Fitting a helical minibinder to a Nocardia oxidase-family protein

The chemical problem at this site was its mixed character. On this pyridoxamine 5'-phosphate oxidase family protein from Nocardia, acidic side chains lay close to valines and a proline, so a binder had to accommodate charge and hydrocarbon side by side. All structures and effects described here came from computation, and none was measured experimentally.

The target sequence was: MPCGRGRWPCFDFCWGSTRVGGSVEEVGKLVPRRDRPDTGRHMVELSRGEAMGLLATAPFGRIVFTSNALPAVRPVNHLVEPDGSVIVRTSLLPGLRSTGSVIVAYQADAIDPLQWLGWSVVVTGPARTVTAPDVLADYEHSLDAFVASGNNRVIVIEPTMVTGVRLVERPPEPTAR

The starting design, a 68-residue minibinder, was: HDEDDAIDDFLRAKRQLKRAIESGDADRIDEARRRLREALRRLEPDIPEAEAEDYVDQFFRNAAARRN

This is the structural model for those sequences.
């Protein structure tokens, strides 16, 4: 089923207004779910502060970047600074030099696979390599690499755009008429 | 060099403020806040003073609430 007939993919916004009633999935002639024919789940938009707070609690995430004109995804450990900057350790990103930046996305989530409730956060912005030896060493003490490698870098991602959603159980609707 | 130094100083100042907060030493905190403001102005020379102060205040509040 298209994402909301007459509706646009949410990709064009920073997950601003979410239209209720468009939970994902199904569709067509839908076979009713065997356990819950009426789903009560929906997405609630997170504020920037809520989203960054949740991101900070996740044990790891995924950096999304362009490699040879194609999207690529790499799992990494991260930490979140008090200003929302995301620090990761990973191998060198294509196109990133010590003095430049590339635009990346960083995503983390915690969704219970039994209840399908939880949250998802995406940060988008410029990524830069940490080069000063004392700063690099400091971050390396604070952040383990996801994959052990002698070629890991410490990268700082500025959260220019922050989008987040929470999957919640819809409250039972009142039976009032 | 100059842009690299400014970025490095900014990152260093953020880490120093986090450590100062963890120490609980008010004098270290005041000095680290001043250094972060100065590092931000070097990185963004045209930033209004009020916005630089708001950034440092917000950084401090968020870091203090997390007790990192």

Helices 1 and 3 of the binder faced the target. Each mutant was compared with the parent, meaning the best design up to that point. Substitutions always refer to the binder.

The first mutant was R15→L, in helix 1. The arginine had formed salt bridges with target E81 and D138, hydrogen-bonded to S142 and packed against Y139. The modelled interface improved, and this mutant became the parent. In a shifted pose, leucine lay against target V135, D138 and Y139. Covering nonpolar surface was probably worth more here than the polar bonds given up.

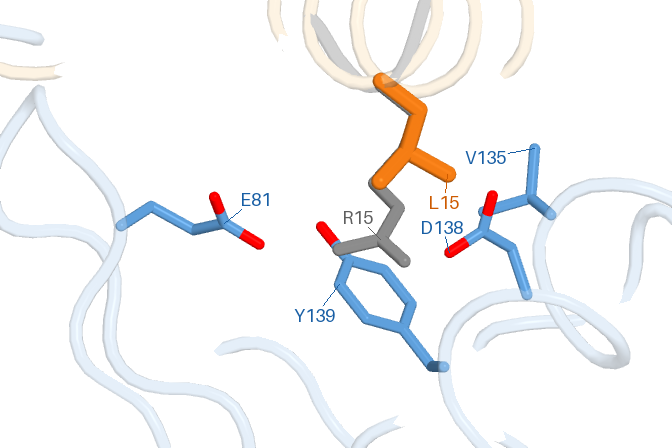
R15→L near target E81, V135, D138 and Y139, with the old binder laid onto the new pose, the old side chain gray, the new one orange and target residues blue. Throughout, dashed lines are the polar contacts of just the one model drawn; only those that persist from model to model count as bonds in the text.

K18→R changed a helix 1 lysine that touched target P82 and paired with E81. The substitution was predicted to be neutral, and the parent stayed. Arginine added a salt bridge to target D138, but the pose moved and binder L15 lost target Y139, which may have cancelled any gain.

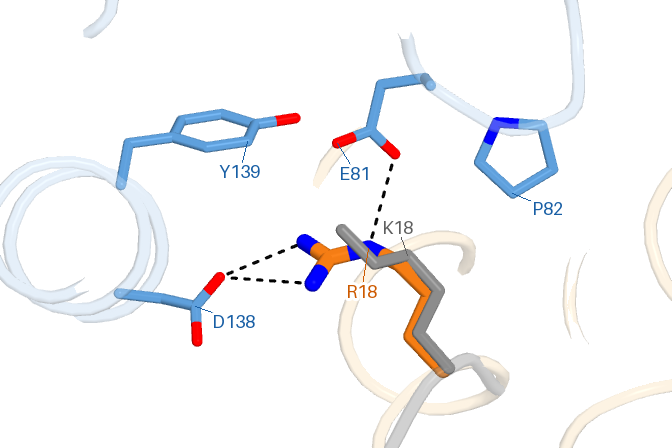
K18→R beside target E81, P82, D138 and Y139.

L15→I altered the branching of the leucine resting on target V135, D138 and Y139. The modelled interface was essentially unchanged, so leucine was retained. Isoleucine met the same three residues, suggesting that nonpolar character mattered more than exact shape.

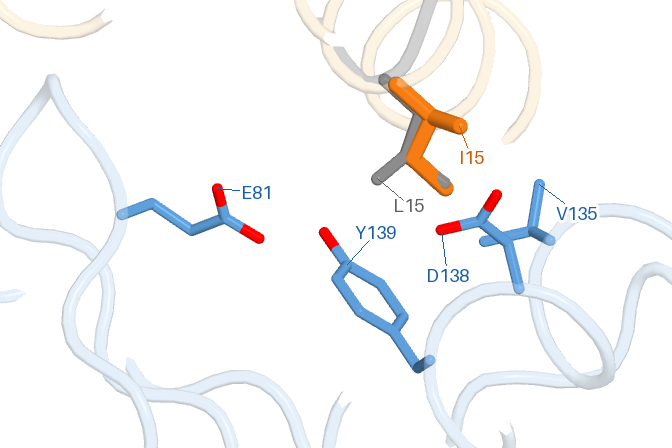
L15→I among target E81, V135, D138 and Y139.

In R12→G + Q58→L, the helix 1 arginine had been paired with target D134, while the helix 3 glutamine had no steady partner. The modelled interface deteriorated sharply. Glycine only grazed target V135, and leucine only brushed W15 and G16. As the pose shifted, binder L11 lost target V156 and binder L15 lost target Y139. A missing salt bridge and glycine's low helix propensity were plausible causes, although the two substitutions were not separated.

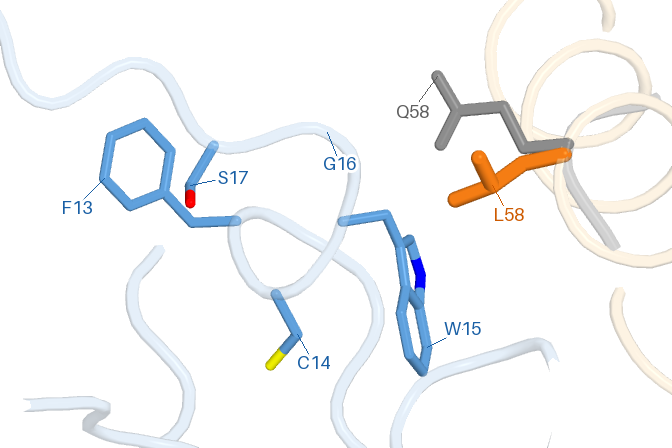
Q58→L with target F13, C14, W15, G16 and S17.

Y55→F removed the hydroxyl from a helix 3 tyrosine that packed against target F11 and D83 and hydrogen-bonded to D83. This was predicted to be deleterious. The binder shifted, and the ring still touched target D83 but lost both the hydrogen bond and F11. The hydroxyl had apparently helped hold it in position.

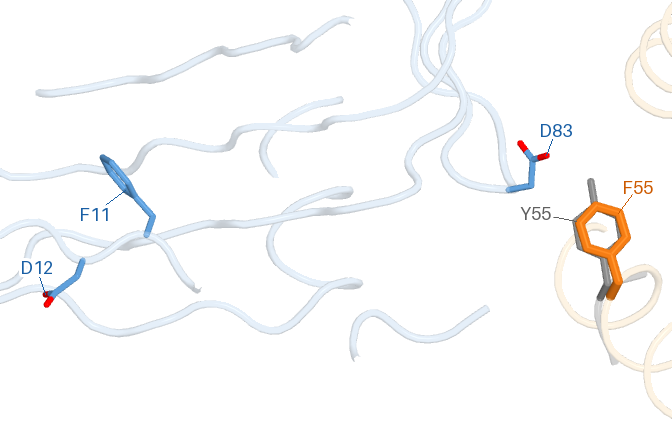
Y55→F next to target F11, D12 and D83.

D46→E lengthened a loop residue that had no lasting contact with the target. The prediction was neutral, and the substitution was not kept. Glutamate found no partner either, as might be expected when the same charge moves only a little.

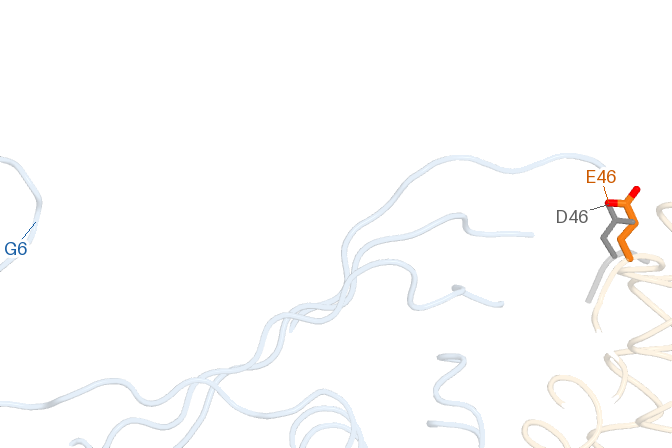
D46→E and target G6.

F10→W + L43→F enlarged two side chains. The helix 1 phenylalanine had only skimmed target D83, and the helix 2 leucine had made no steady contact. The modelled interface held about level, leaving the parent in place. Tryptophan packed against target W8, and the new phenylalanine lightly touched R7 and R128. Binder L15 slipped off target Y139, perhaps offsetting these additions.

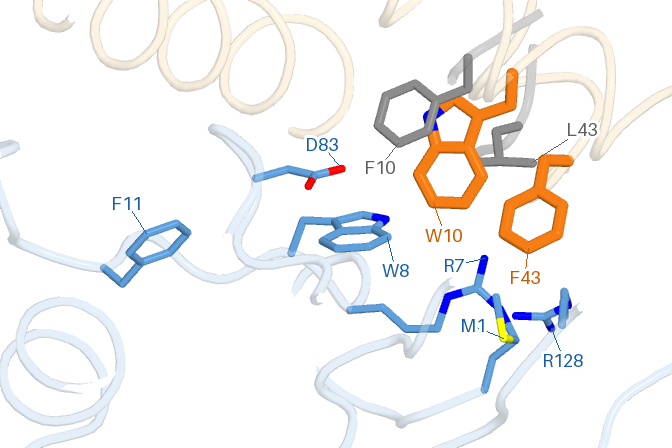
F10→W + L43→F with target M1, R7, W8, F11, D83 and R128.

L43→M + Y55→S changed that same unengaged leucine together with the tyrosine lying on target F11 and D83. The pair was predicted to be strongly deleterious. The pose shifted, and neither new residue held a target contact. Serine offered a hydroxyl but was probably too short to deliver it, and it had no ring for packing. Given the phenylalanine result, position 55 was the likelier cause, though methionine was not tested alone.

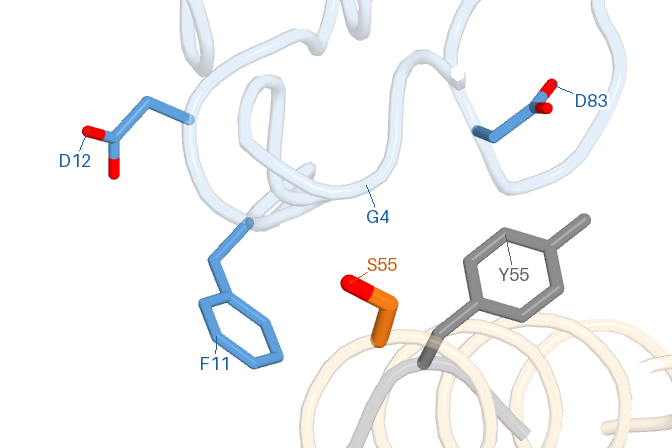
Y55→S with target G4, F11, D12 and D83.

E44→Q + E51→Q neutralized two glutamates: a loop residue without a steady partner, and a helix 3 residue that glanced off target R7 and P9. The modelled interface neither improved nor deteriorated appreciably, and the parent was kept. Neither glutamine engaged the target, so these charges seemed to contribute little in this pose.

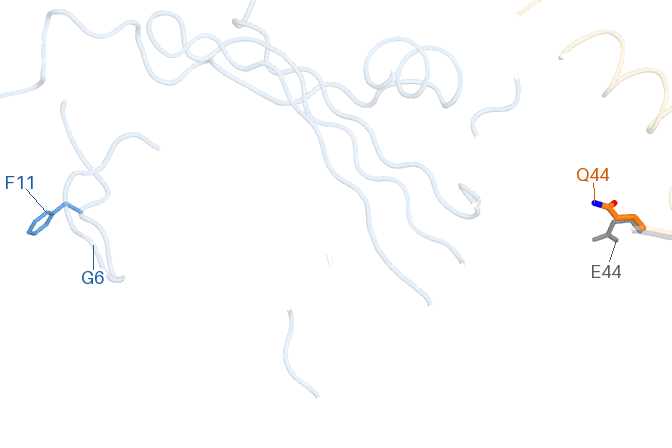
E44→Q near target G6 and F11.

L11→R replaced a helix 1 leucine that packed against target V156. A large deterioration of the modelled interface followed, and the binder could no longer be placed with confidence. No new contacts could be assigned, but a long, charged side chain was probably hard to bury among the target's valines.

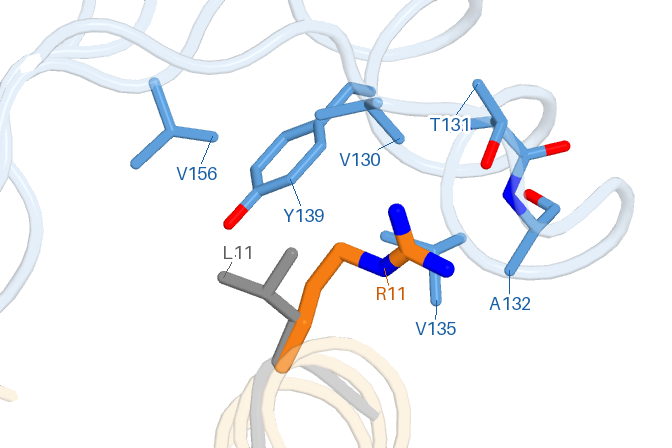
L11→R laid onto the parent's pose, with target V130, T131, A132, V135, Y139 and V156.

F59→W enlarged the helix 3 ring that sat on target P82 and D83. The predicted effect was deleterious. Tryptophan kept both partners, and binder N62 and A65 gained contact with target W15. However, binder K18 lost its salt bridge to target E81, binder R66 lost its hydrogen bond to that residue's backbone, and binder A63 left target P82. The bigger ring seemed to fit at its neighbours' expense.

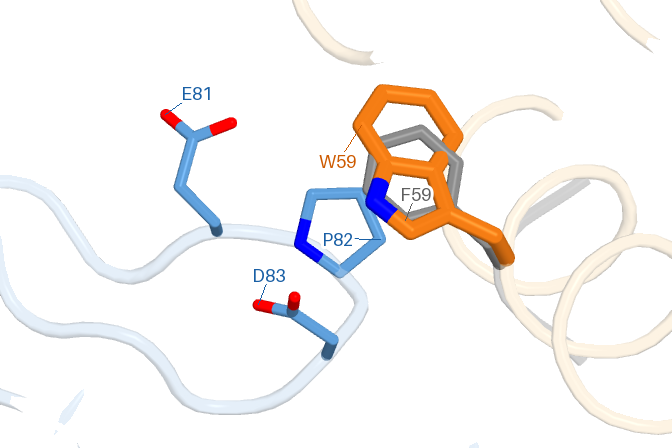
F59→W beside target E81, P82 and D83.

E44→V + E51→R returned to the unpartnered loop glutamate and the helix 3 glutamate at the edge of target R7 and P9. Here the modelled interface deteriorated greatly. The binder adopted a different pose, with valine on target P82 and D83 and arginine making no steady contact. Since glutamines had been tolerated, charge loss alone was an unlikely explanation. Repulsion from target R7 or an altered loop might have contributed, but the contacts did not settle it.

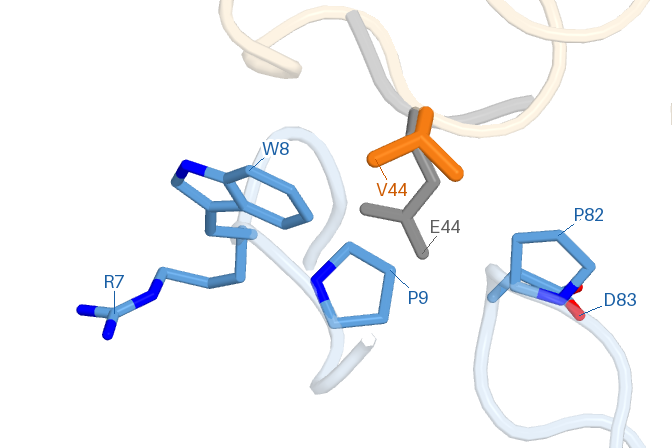
E44→V with target R7, W8, P9, P82 and D83, the old binder laid onto the new pose.

In D4→F + Y55→F, the helix 1 aspartate had touched target T99 and paired with R128, and the tyrosine had engaged target F11 and D83. The combination was predicted to be deleterious. F4 kept target T99 without the salt bridge, F55 again lost its hydrogen bond and target F11, and binder R66 shifted off target P82. Because Y55→F had been unfavorable alone, the effect of D4→F remained unclear.

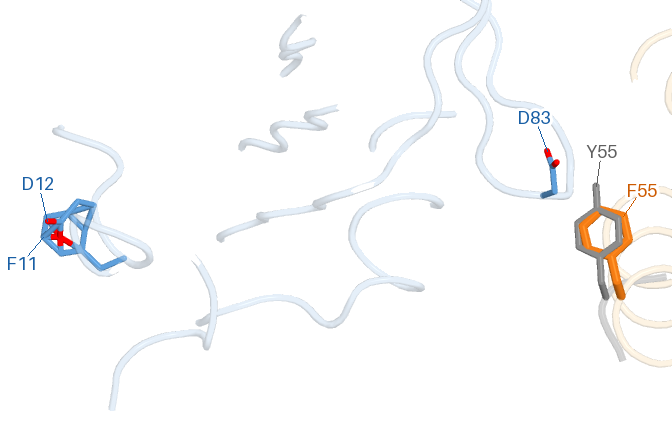
Y55→F in the double mutant, near target F11, D12 and D83.

F59→L put an aliphatic side chain in place of the ring on target P82 and D83. This was predicted to be severely deleterious, and no reliable pose emerged. Taken with the tryptophan result, it suggested that hydrophobicity was not enough: the position seemed to need a flat ring of phenylalanine's size against the proline.

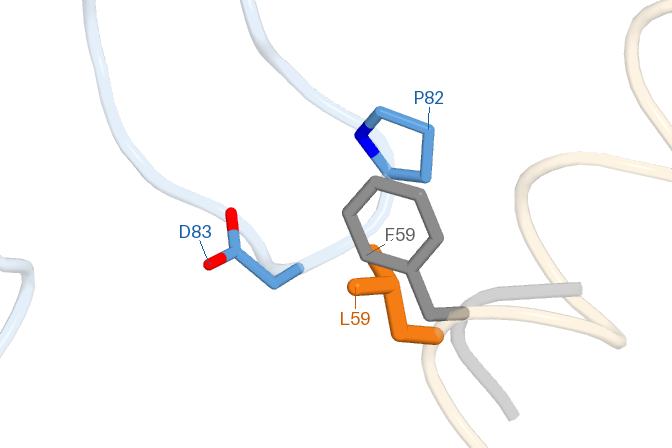
F59→L with target P82 and D83.

R66→H shortened a helix 3 arginine that hydrogen-bonded to the backbone of target V80 and E81 and packed against E81 and P82. The outcome was predicted to be neutral, and arginine stayed. Histidine rested on target W15 instead, while a shift let binder E3 pair with target R128, possibly compensating for the lost bonds.

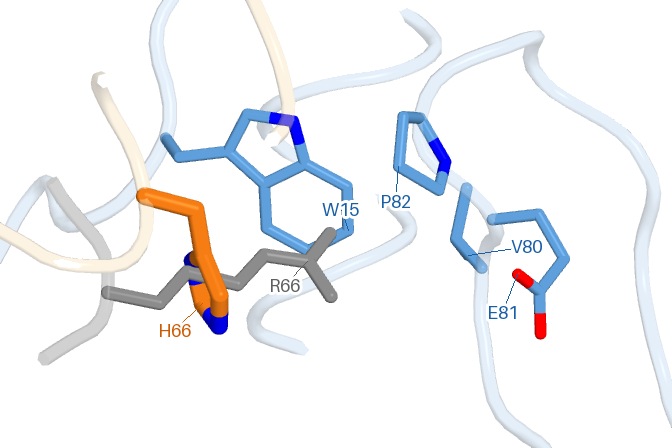
R66→H among target W15, V80, E81 and P82.

I7→F + L43→W placed aromatic rings at a helix 1 position that touched target R128 and at the unengaged helix 2 position. The modelled interface improved, and both substitutions were kept. Both rings packed against target R128, and F7 also reached V156. In the shifted pose, binder L11 gained target V130 and binder E44 engaged target R7 and W8, although binder R66 lost target P82 and its bond to E81. Aromatic faces suit arginine's flat, charged end, which may explain the gain, but neither substitution could be credited individually.

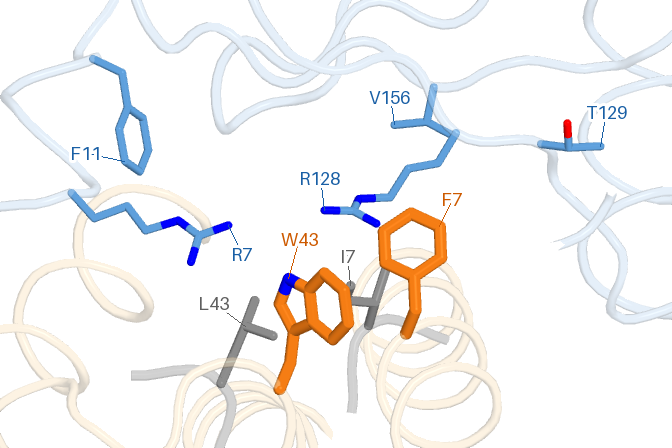
I7→F + L43→W with target R7, F11, R128, T129 and V156.

The best design overall thus carried R15→L + I7→F + L43→W. Its interface was confidently modelled and predicted to be far better than the starting one.

Its sequence was: HDEDDAFDDFLRAKLQLKRAIESGDADRIDEARRRLREALRRWEPDIPEAEAEDYVDQFFRNAAARRN

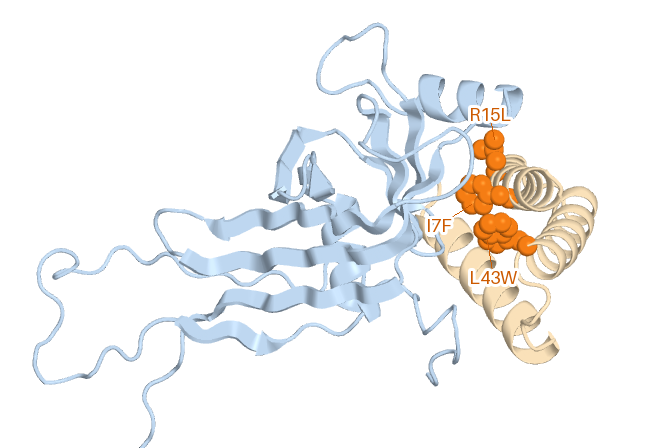
The final complex, with the target pale blue, the binder pale orange and the side chains that differ from the start as orange spheres.

For this target, the predictions favored a nonpolar face on binder helix 1, with leucine at 11 against target V130, V135 and V156, and leucine or isoleucine at 15 beside V135. They also favored aromatic residues at binder positions 7 and 43, taken together, around target R128. On helix 3, the preferred residues were phenylalanine at 59, covering target P82, and tyrosine at 55, offering both a ring and a hydrogen bond to target D83. Basic binder residues at 12, 14, 18 and 19 met the target's acids around this core, with lysine or arginine serving at 18, while positions 46 and 66 tolerated the changes tried. The predictions argued against arginine at binder position 11, a larger ring or no ring at 59, and loss of either ring or hydroxyl at 55. The pairs R12→G + Q58→L and E44→V + E51→R were also ones to avoid.